Minibinder design against a DjlA N-terminal domain-containing protein

The target is a co-chaperone DjlA N-terminal domain-containing protein.

Target sequence: MFLGRLNQPQKASFLAMAQKVILADGRVEESEKQLLNRRIAEMGGDIRSPAEEVYGDSNTEIFEDRSAQIIALMELYALVYADSDGDPQELAMLGPLVRDWGIEESACREIETWAALRSDDLAVGEALLESLSQ

Starting binder sequence: MERLREILREAKKAESLEELERLAREAIRIGKESGADPEKIEKAVKEHNKNVEKVMKEGKDFLVRMKIIYYGLIFRIIKLVAQ

Structure prediction before any mutation:
């Protein structure tokens, strides 16, 4: 959706964040692997996550602009809601990112509400991204 | 264009579906009067109507969800006018 706007280090760190979300309940389903592969393809196909980020702290510091932070959160919330109605263990994995980036609770609510819609309408997502990246 | 931006801001603050519907109708009218391609506006409205139907079926956070999709429609009309 918007992952192409990230630079290559941000794409790698985003992939680590997505893998942490998928691993949150201790299981990796085949459907989750397929969703992750679609995200890799969207990013250009040659992205590898650093193992130290998958199993350790996320590299939030390289997301220096608000736009990149909002893109990451929108895509991670969309991942969470793609195969569930908001698994609490997966949602909990987003907490450190929200804290590190100082994202307001109202913005998180808008992103989560958007993700739960599962809308195919790119305009809705683009409008939200522009609104929150001011 | 200034009026469309005002409508977008009003949609963010809307407190009812009736208000959102009125704002959307006004945005569509202004978009067509401002030279946006009518066929592209109709396509945007068709996509919006699919979003409305989905929100009607799901129930939770009804007004918040409606505001998100109506904001998206008005945003799209602004983009079509700016093209």
């Amino acid at each position: 959706m918007f992952l192409g706007r990230l630079n290559q280090p941000q794409k790698a760190s985003f992939l680590a964040m997505a893998q942490k979300v998928i691993l949150a309940d201790g299981r990796v389903e085949e459907s989750e692997k397929q969703l992750l592969n679609r995200r890799i393809a969207e990013m250009g196909g040659d992205i590898r996550s650093p193992a130290e980020e998958v199993y350790g702290d996320s590299n939030t510091e390289i997301f220096e602009d608000r736009s990149a932070q909002i893109i990451a959160l929108m895509e991670l919330y969309a991942l969470v809601y793609a195969d569930s109605d908001g698994d609490p263990q997966e949602l909990a994995m987003l907490g450190p990112l929200v804290r590190d980036w100082g994202i307001e609770e109202s913005a998180c609510r808008e992103i989560e509400t958007w993700a739960a819609l599962r809308s195919d309408d790119l305009a809705v997502g683009e409008a939200l991204l522009e609104s929150l990246s001011q | 264009m200034e009026r469309l931006r005002e409508i977008l801001r009003e949609a963010k603050k809307a407190e009812s579906l009736e208000e959102l519907e009125r704002l959307a109708r006004e945005a569509i009218r202004i978009g067509k009067e401002s030279g946006a391609d009518p066929e592209k506006i109709e396509k945007a409205v068709k996509e919006h109507n699919k979003n409305v139907e989905k929100v009607m079926k799901e129930g939770k956070d009804f007004l918040v969800r409606m505001k998100i999709i109506y904001y998206g429609l008005i945003f799209r009309i602004i983009k079509l006018v700016a093209q």

Every structure and binding outcome here comes from computational prediction, and none has been measured.

1. The first round changes F to V at position 75, in the binder's fourth helix. Predicted affinity for this variant goes down sharply from that of the starting design. Binder F75 lies against target E126, A127 and E130, whereas the valine variant cannot be placed reliably on the target. A short, branched side chain probably fails to cover the surface that the ring spans. The starting design remains the running best.

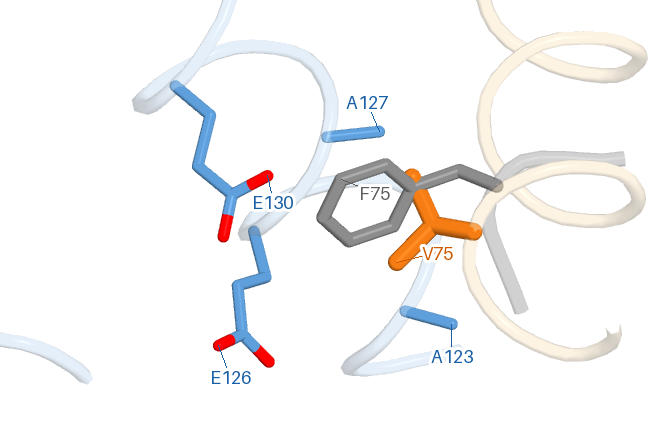
F to V at binder position 75, with the old side chain in gray, the new one in orange and target A123, E126, A127 and E130 in blue. These views use one predicted model apiece and draw its polar contacts as dashes; the discussion ignores those that don't recur across predictions.

2. This round combines I to L at position 69 with F to V at position 75. The pair is a large predicted loss for binding. Binder I69 only grazes target L117 and V124, and the variant has no dependable binding mode. Valine at 75 is damaging enough alone, so the leucine evidently offers no rescue, though its own effect is unknown.

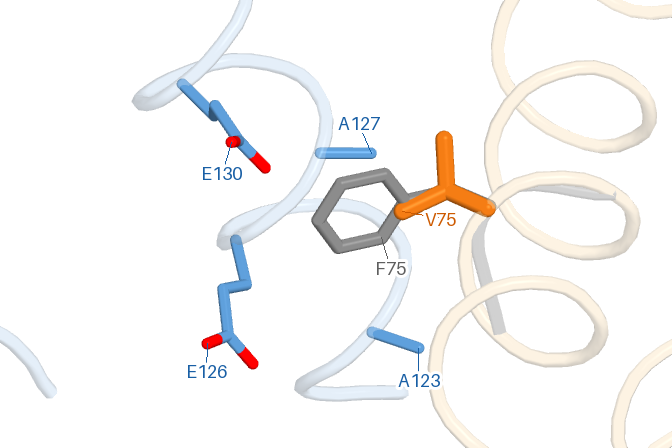
F to V at binder position 75, shown with target A123, E126, A127 and E130.

3. Change I to V at position 30, in the second helix, and the design ends up a stronger binder in the prediction. Neither side chain makes lasting contact with the target. Elsewhere, binder V64 gains packing against target E110, and binder Y71 trades packing on target A127 for a hydrogen bond to E110. Hydrogen bonds from binder N51 to target S119 and from binder K54 to the backbone of target L117 disappear. The smaller residue may let the binder's helices settle differently, but the contacts give no direct explanation. V30 is carried forward.

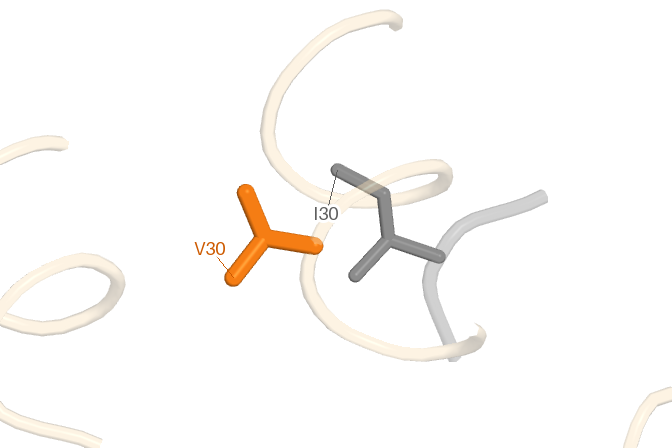
I to V at binder position 30, with no target residue near enough to draw.

4. Changing K to A at position 12 and F to R at position 75 severely compromises predicted affinity for the target. In the running best, binder K12 just brushes target S131, while binder F75 covers target E126, A127 and E130. No trustworthy complex emerges for the variant. Arginine might seem suited to those glutamates, but their carbon stems and the alanine may prefer a flat ring. The two replacements cannot be judged separately.

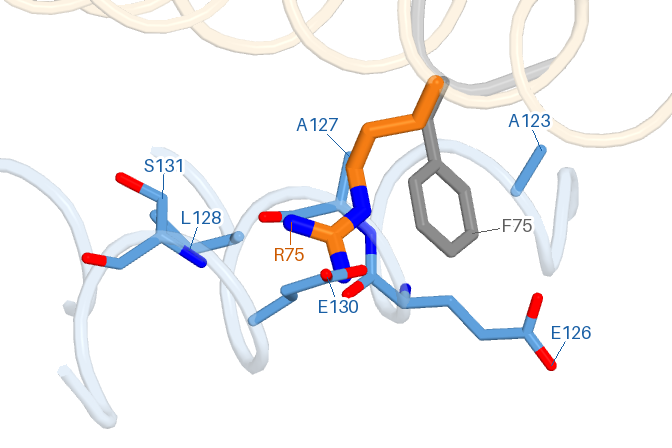
F to R at binder position 75, with nearby target residues including E126, A127 and E130.

5. Next comes N to R at position 51, in the third helix. Predicted affinity for the variant goes down. Binder N51 hydrogen-bonds to target D121, while the arginine rests against D121 and forms salt bridges with it and target D120. Meanwhile, binder F75 loses contact with target E130. Accommodating the long side chain may disturb packing farther along the interface, and exposed salt bridges often repay little of the cost of shedding water.

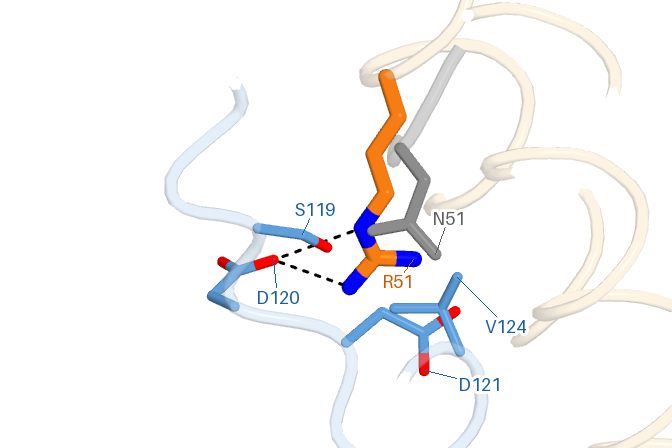
N to R at binder position 51, beside target S119, D120, D121 and V124.

6. K to R at position 12, together with F to Y at position 75, is a predicted gain for binding. Where binder K12 only skims target S131, R12 forms a salt bridge with target E110. Binder Y75 keeps the ring contacts with target E126, A127 and E130, and binder R76 now leans on target A123. The pair plausibly adds a charge match while preserving aromatic coverage, although this round cannot divide the credit. Both replacements join V30 in the running best.

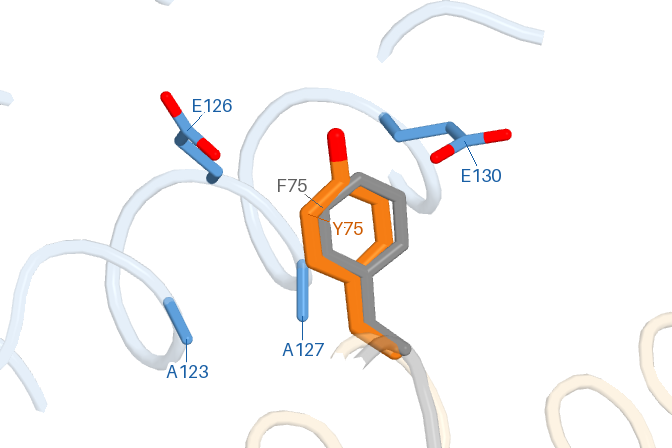
F to Y at binder position 75, facing target A123, E126, A127 and E130.

7. Change I to Y at position 68, in the fourth helix, and the design is expected to end up a far weaker binder. Binder I68 sits at the heart of the interface, among target E110, W114, L117 and L128. With tyrosine there, the prediction finds no convincing fit. This largely hydrophobic hollow probably lacks room for a long, rigid ring with a polar tip.

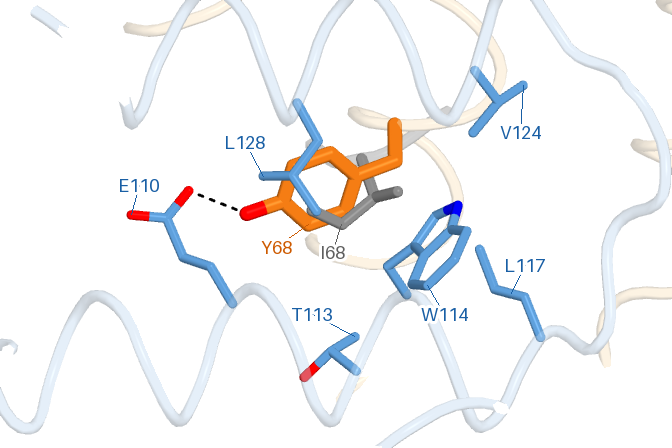
I to Y at binder position 68, among target E110, T113, W114, L117, V124 and L128.

8. N to R at position 51 returns, now alongside binder R12 and Y75. The replacement again compromises predicted affinity for the target. The hydrogen bond to target D121 gives way to salt bridges with D120 and D121, and binder E47 no longer sits near the like charge of D121. Despite these apparent benefits, binder Y75 loses its packing against target E130. The repeat suggests that arginine here unsettles the ring at 75, whichever ring it is.

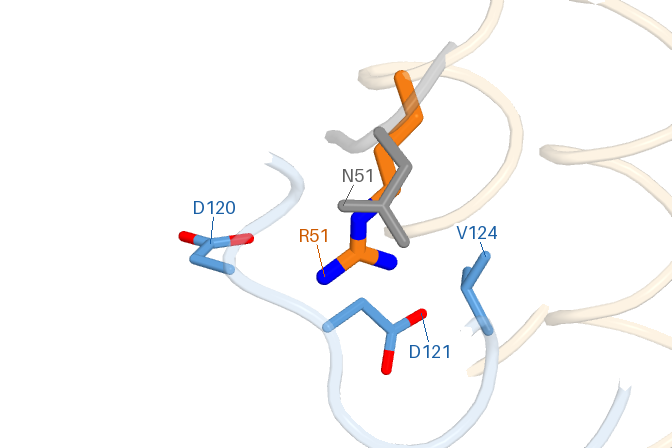
N to R at binder position 51, near target D120, D121 and V124.

9. This round makes Y to F at position 71 and Y to F at position 75. Predicted affinity for the variant goes down steeply. Binder F71 still touches target L128 but lacks the tyrosine's hydrogen bond and packing with target E110. Binder F75 keeps the same partners as Y75. The contacts point to the missing hydroxyl at 71, though the simultaneous change at 75 may contribute.

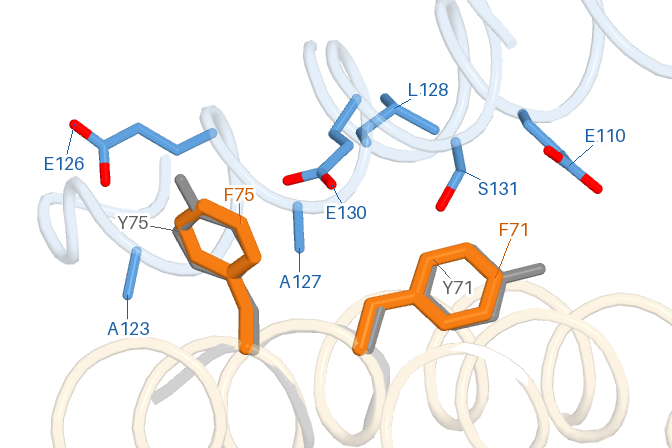
Y to F at binder positions 71 and 75, with target residues including E110, E126, A127, L128 and E130.

10. Y to R at position 75 with K to E at position 79 is a heavy loss for modelled binding. The running best has binder Y75 across target E126, A127 and E130, and binder K79, a helical turn away, in a salt bridge with E126. The variant yields no reliable arrangement of the two proteins. Removing the ring and bringing a negative charge toward an acidic patch could both be costly.

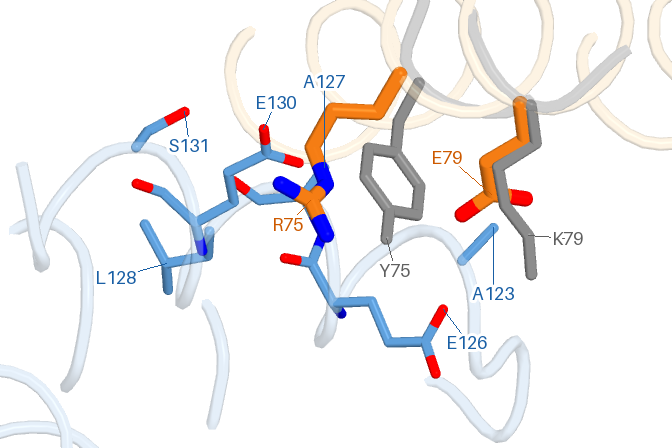
Y to R at binder position 75 and K to E at position 79, with target residues including A123, E126, A127 and E130.

11. Change Y to H at position 70 and the design is predicted to bind much like the running best. Although it lies in the fourth helix between interface residues, neither side chain engages the target consistently. Neighbors in a helix point in different directions, which probably explains the tolerance. The running best keeps Y70.

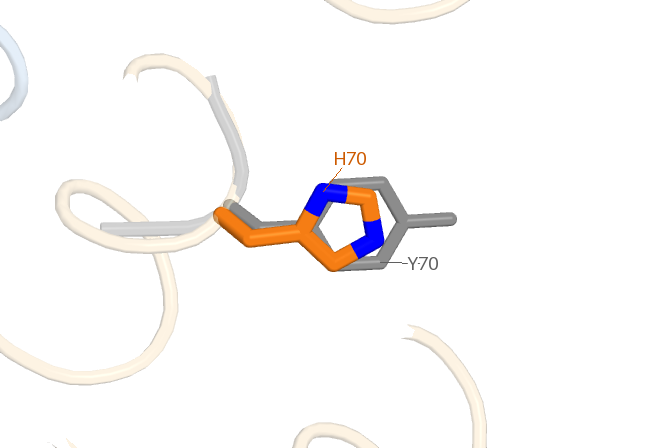
Y to H at binder position 70, with no target residue within drawing range.

12. Changing R to E at position 65 and Y to H at position 71 greatly compromises computed affinity for the target. Binder E65 retains the arginine's packing against target T113 and L117. Binder H71 meets target A127, giving up the tyrosine's hydrogen bond to E110 and its packing with E110 and L128. Binder I68 also loses target L117. A new hydrogen bond from binder R12 to target S131 and a salt bridge from binder K60 to target D85 do not compensate. Histidine may be too short to stand in for tyrosine, but the charge reversal at 65 could also matter.

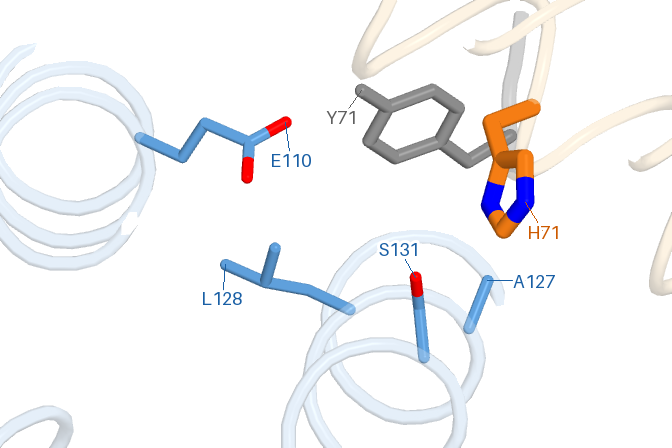
Y to H at binder position 71, with target E110, A127, L128 and S131.

13. The replacement is R to S at position 12, in the first helix. Predicted affinity for this variant goes down. The salt bridge to target E110 vanishes, leaving serine in faint contact with target S131, and binder I68 slips off target L117. This single change supports a contribution from R12 itself, probably because it has both the length and the charge to engage the glutamate.

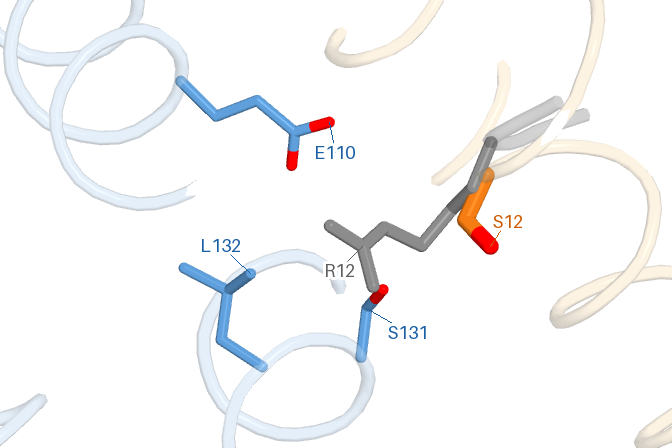
R to S at binder position 12, near target E110, S131 and L132.

14. L to F at position 8, also in the first helix, is a gain for predicted binding. Binder L8 scarcely reaches target S131, whereas the phenylalanine lies against both A127 and S131. Binder R12 gains packing with target S131, as does binder I69 with target V124. The larger ring appears to fill spare room over small target side chains and make the neighboring fit snugger. F8 is carried forward with R12, V30 and Y75.

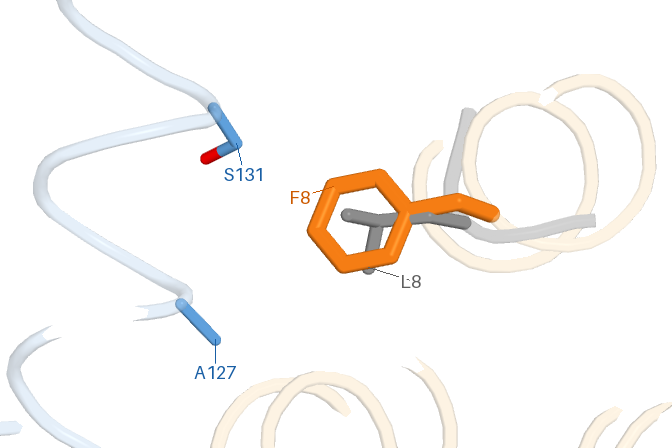
L to F at binder position 8, opposite target A127 and S131.

15. Change N to D at position 51 and K to E at position 54, and the design ends up a much weaker binder by prediction. In the running best, binder N51 hydrogen-bonds to target D121 and binder K54 pairs with target D120. The variant sits differently on the target, with binder D51 touching target S106 and forming a salt bridge to R109, while binder E54 has no stable partner. Repulsion between the new carboxylates and the target's acidic loop is a likely cause.

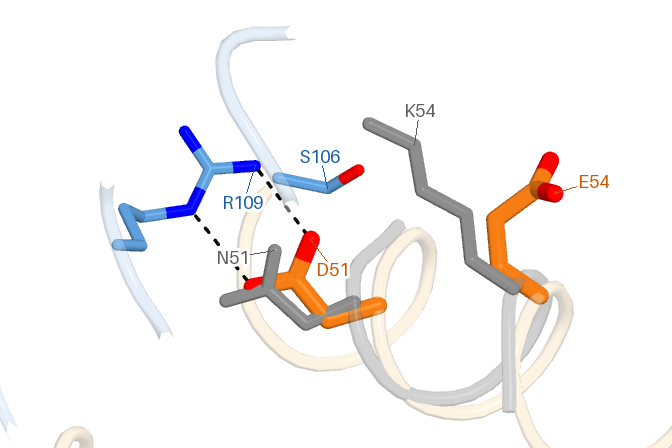
N to D at binder position 51 and K to E at position 54, shown with target S106 and R109.

16. This round pairs D to Q at position 61, in the loop before the fourth helix, with R to W at position 65. The combination badly compromises predicted affinity for the target. The salt bridge from binder D61 to target R109 dwindles to a glancing contact. Binder W65 keeps target T113 and L117 and adds A116, while binder F8 gains target E130 and binder K54 gains target L117. However, packing is lost between binder R12, I68 and I69 and target S131, T113 and V124, respectively. The missing charge pair, a bulky ring displacing central contacts, or both may be responsible.

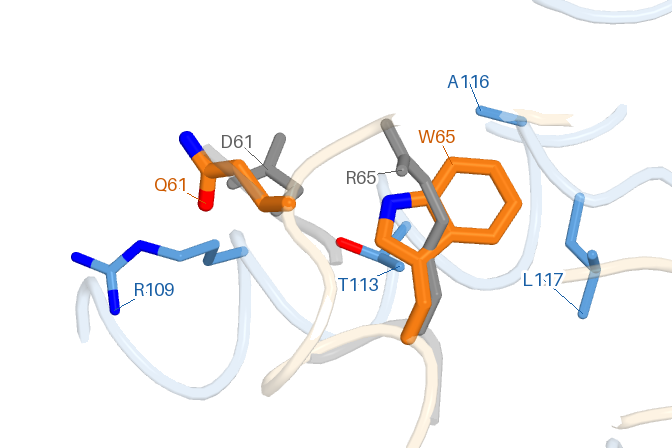
D to Q at binder position 61 and R to W at position 65, beside target R109, T113, A116 and L117.

17. The replacements are K to P at position 54 and D to V at position 61. Predicted affinity for the variant falls far below that of the running best. The salt bridges from binder K54 to target D120 and binder D61 to target R109 disappear, and neither new residue holds a contact. Binder Y75 gains target A123, but binder I69 loses target V124. The lost charge pairs are a plausible cause, and proline may also distort the third helix.

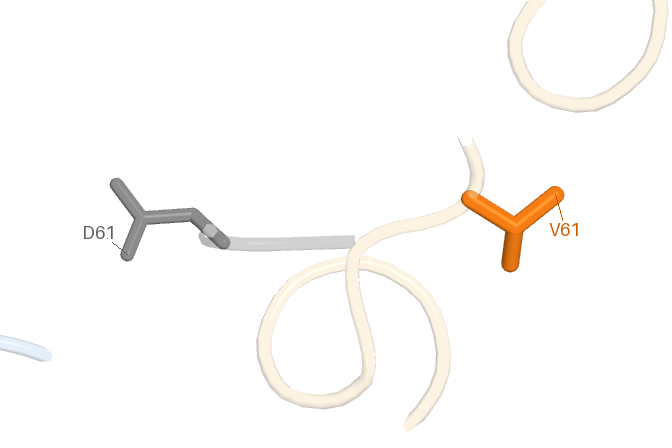
D to V at binder position 61, with no target residue close enough to show.

18. R to H at position 12 with G to F at position 72 is a major predicted loss for binding. Binder R12 pairs with target E110 and rests on S131, while binder G72 lightly meets target A123, V124 and A127. The variant's placement is too uncertain to read contacts from. Histidine is shorter than arginine and mostly uncharged, and a ring at 72 probably crowds the target helix, so either could contribute.

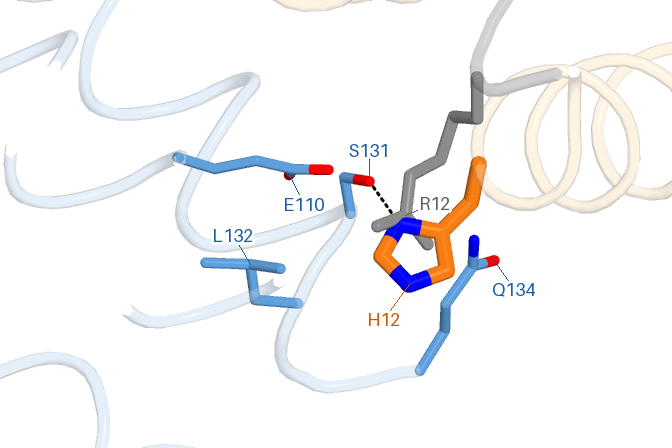
R to H at binder position 12, with target E110, S131, L132 and Q134.

19. Change G to V at position 72 and the design is predicted to end up a far weaker binder. Valine makes fuller contact than glycine with target A123, V124 and A127. Yet binder F8 loses target A127, binder N51 loses its hydrogen bond to target D121, and binder E47 is no longer near D121. The added side chain seems to act as a wedge where glycine lets the helices approach closely.

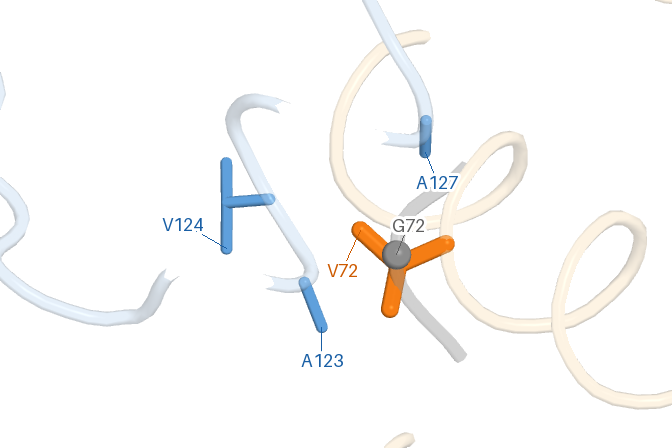
G to V at binder position 72, facing target A123, V124 and A127.

The overall best is the design from round 14, predicted to bind far better than the start. It carries L to F at position 8, K to R at position 12, I to V at position 30 and F to Y at position 75.

Final binder sequence: MERLREIFREARKAESLEELERLAREAIRVGKESGADPEKIEKAVKEHNKNVEKVMKEGKDFLVRMKIIYYGLIYRIIKLVAQ

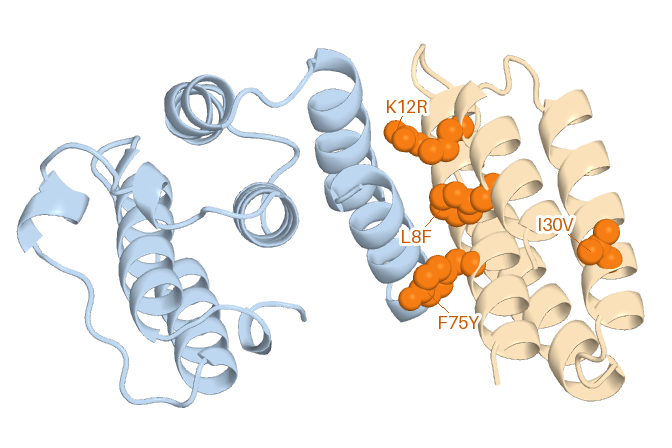
The final complex, with the target in pale blue, the binder in pale orange and the side chains that differ from the start as orange spheres.

Against this target, the predictions favor a closely seated fourth helix. Binder I68 supplies an aliphatic side chain against target W114 and L117, flanked by binder V64, R65 and I69, while glycine at 72 appears to leave needed clearance. Position 71 does best with a tyrosine that hydrogen-bonds to target E110. Aromatic rings are favored at 75, over target E126, A127 and E130, and at 8, over target A127 and S131. Valine at 30 seems to help indirectly.

Around this core, the favored polar pairs are binder R12 with target E110, binder N51 with target D121, binder K54 with target D120 and binder D61 with target R109, though positions 54 and 61 are tested only in combinations. The predictions argue against tyrosine at 68, added bulk at 72, losing the ring at 75, arginine at 51 and further acidic residues facing the target's D120 and D121 loop. They also discourage new local contacts that come at the expense of the existing fit.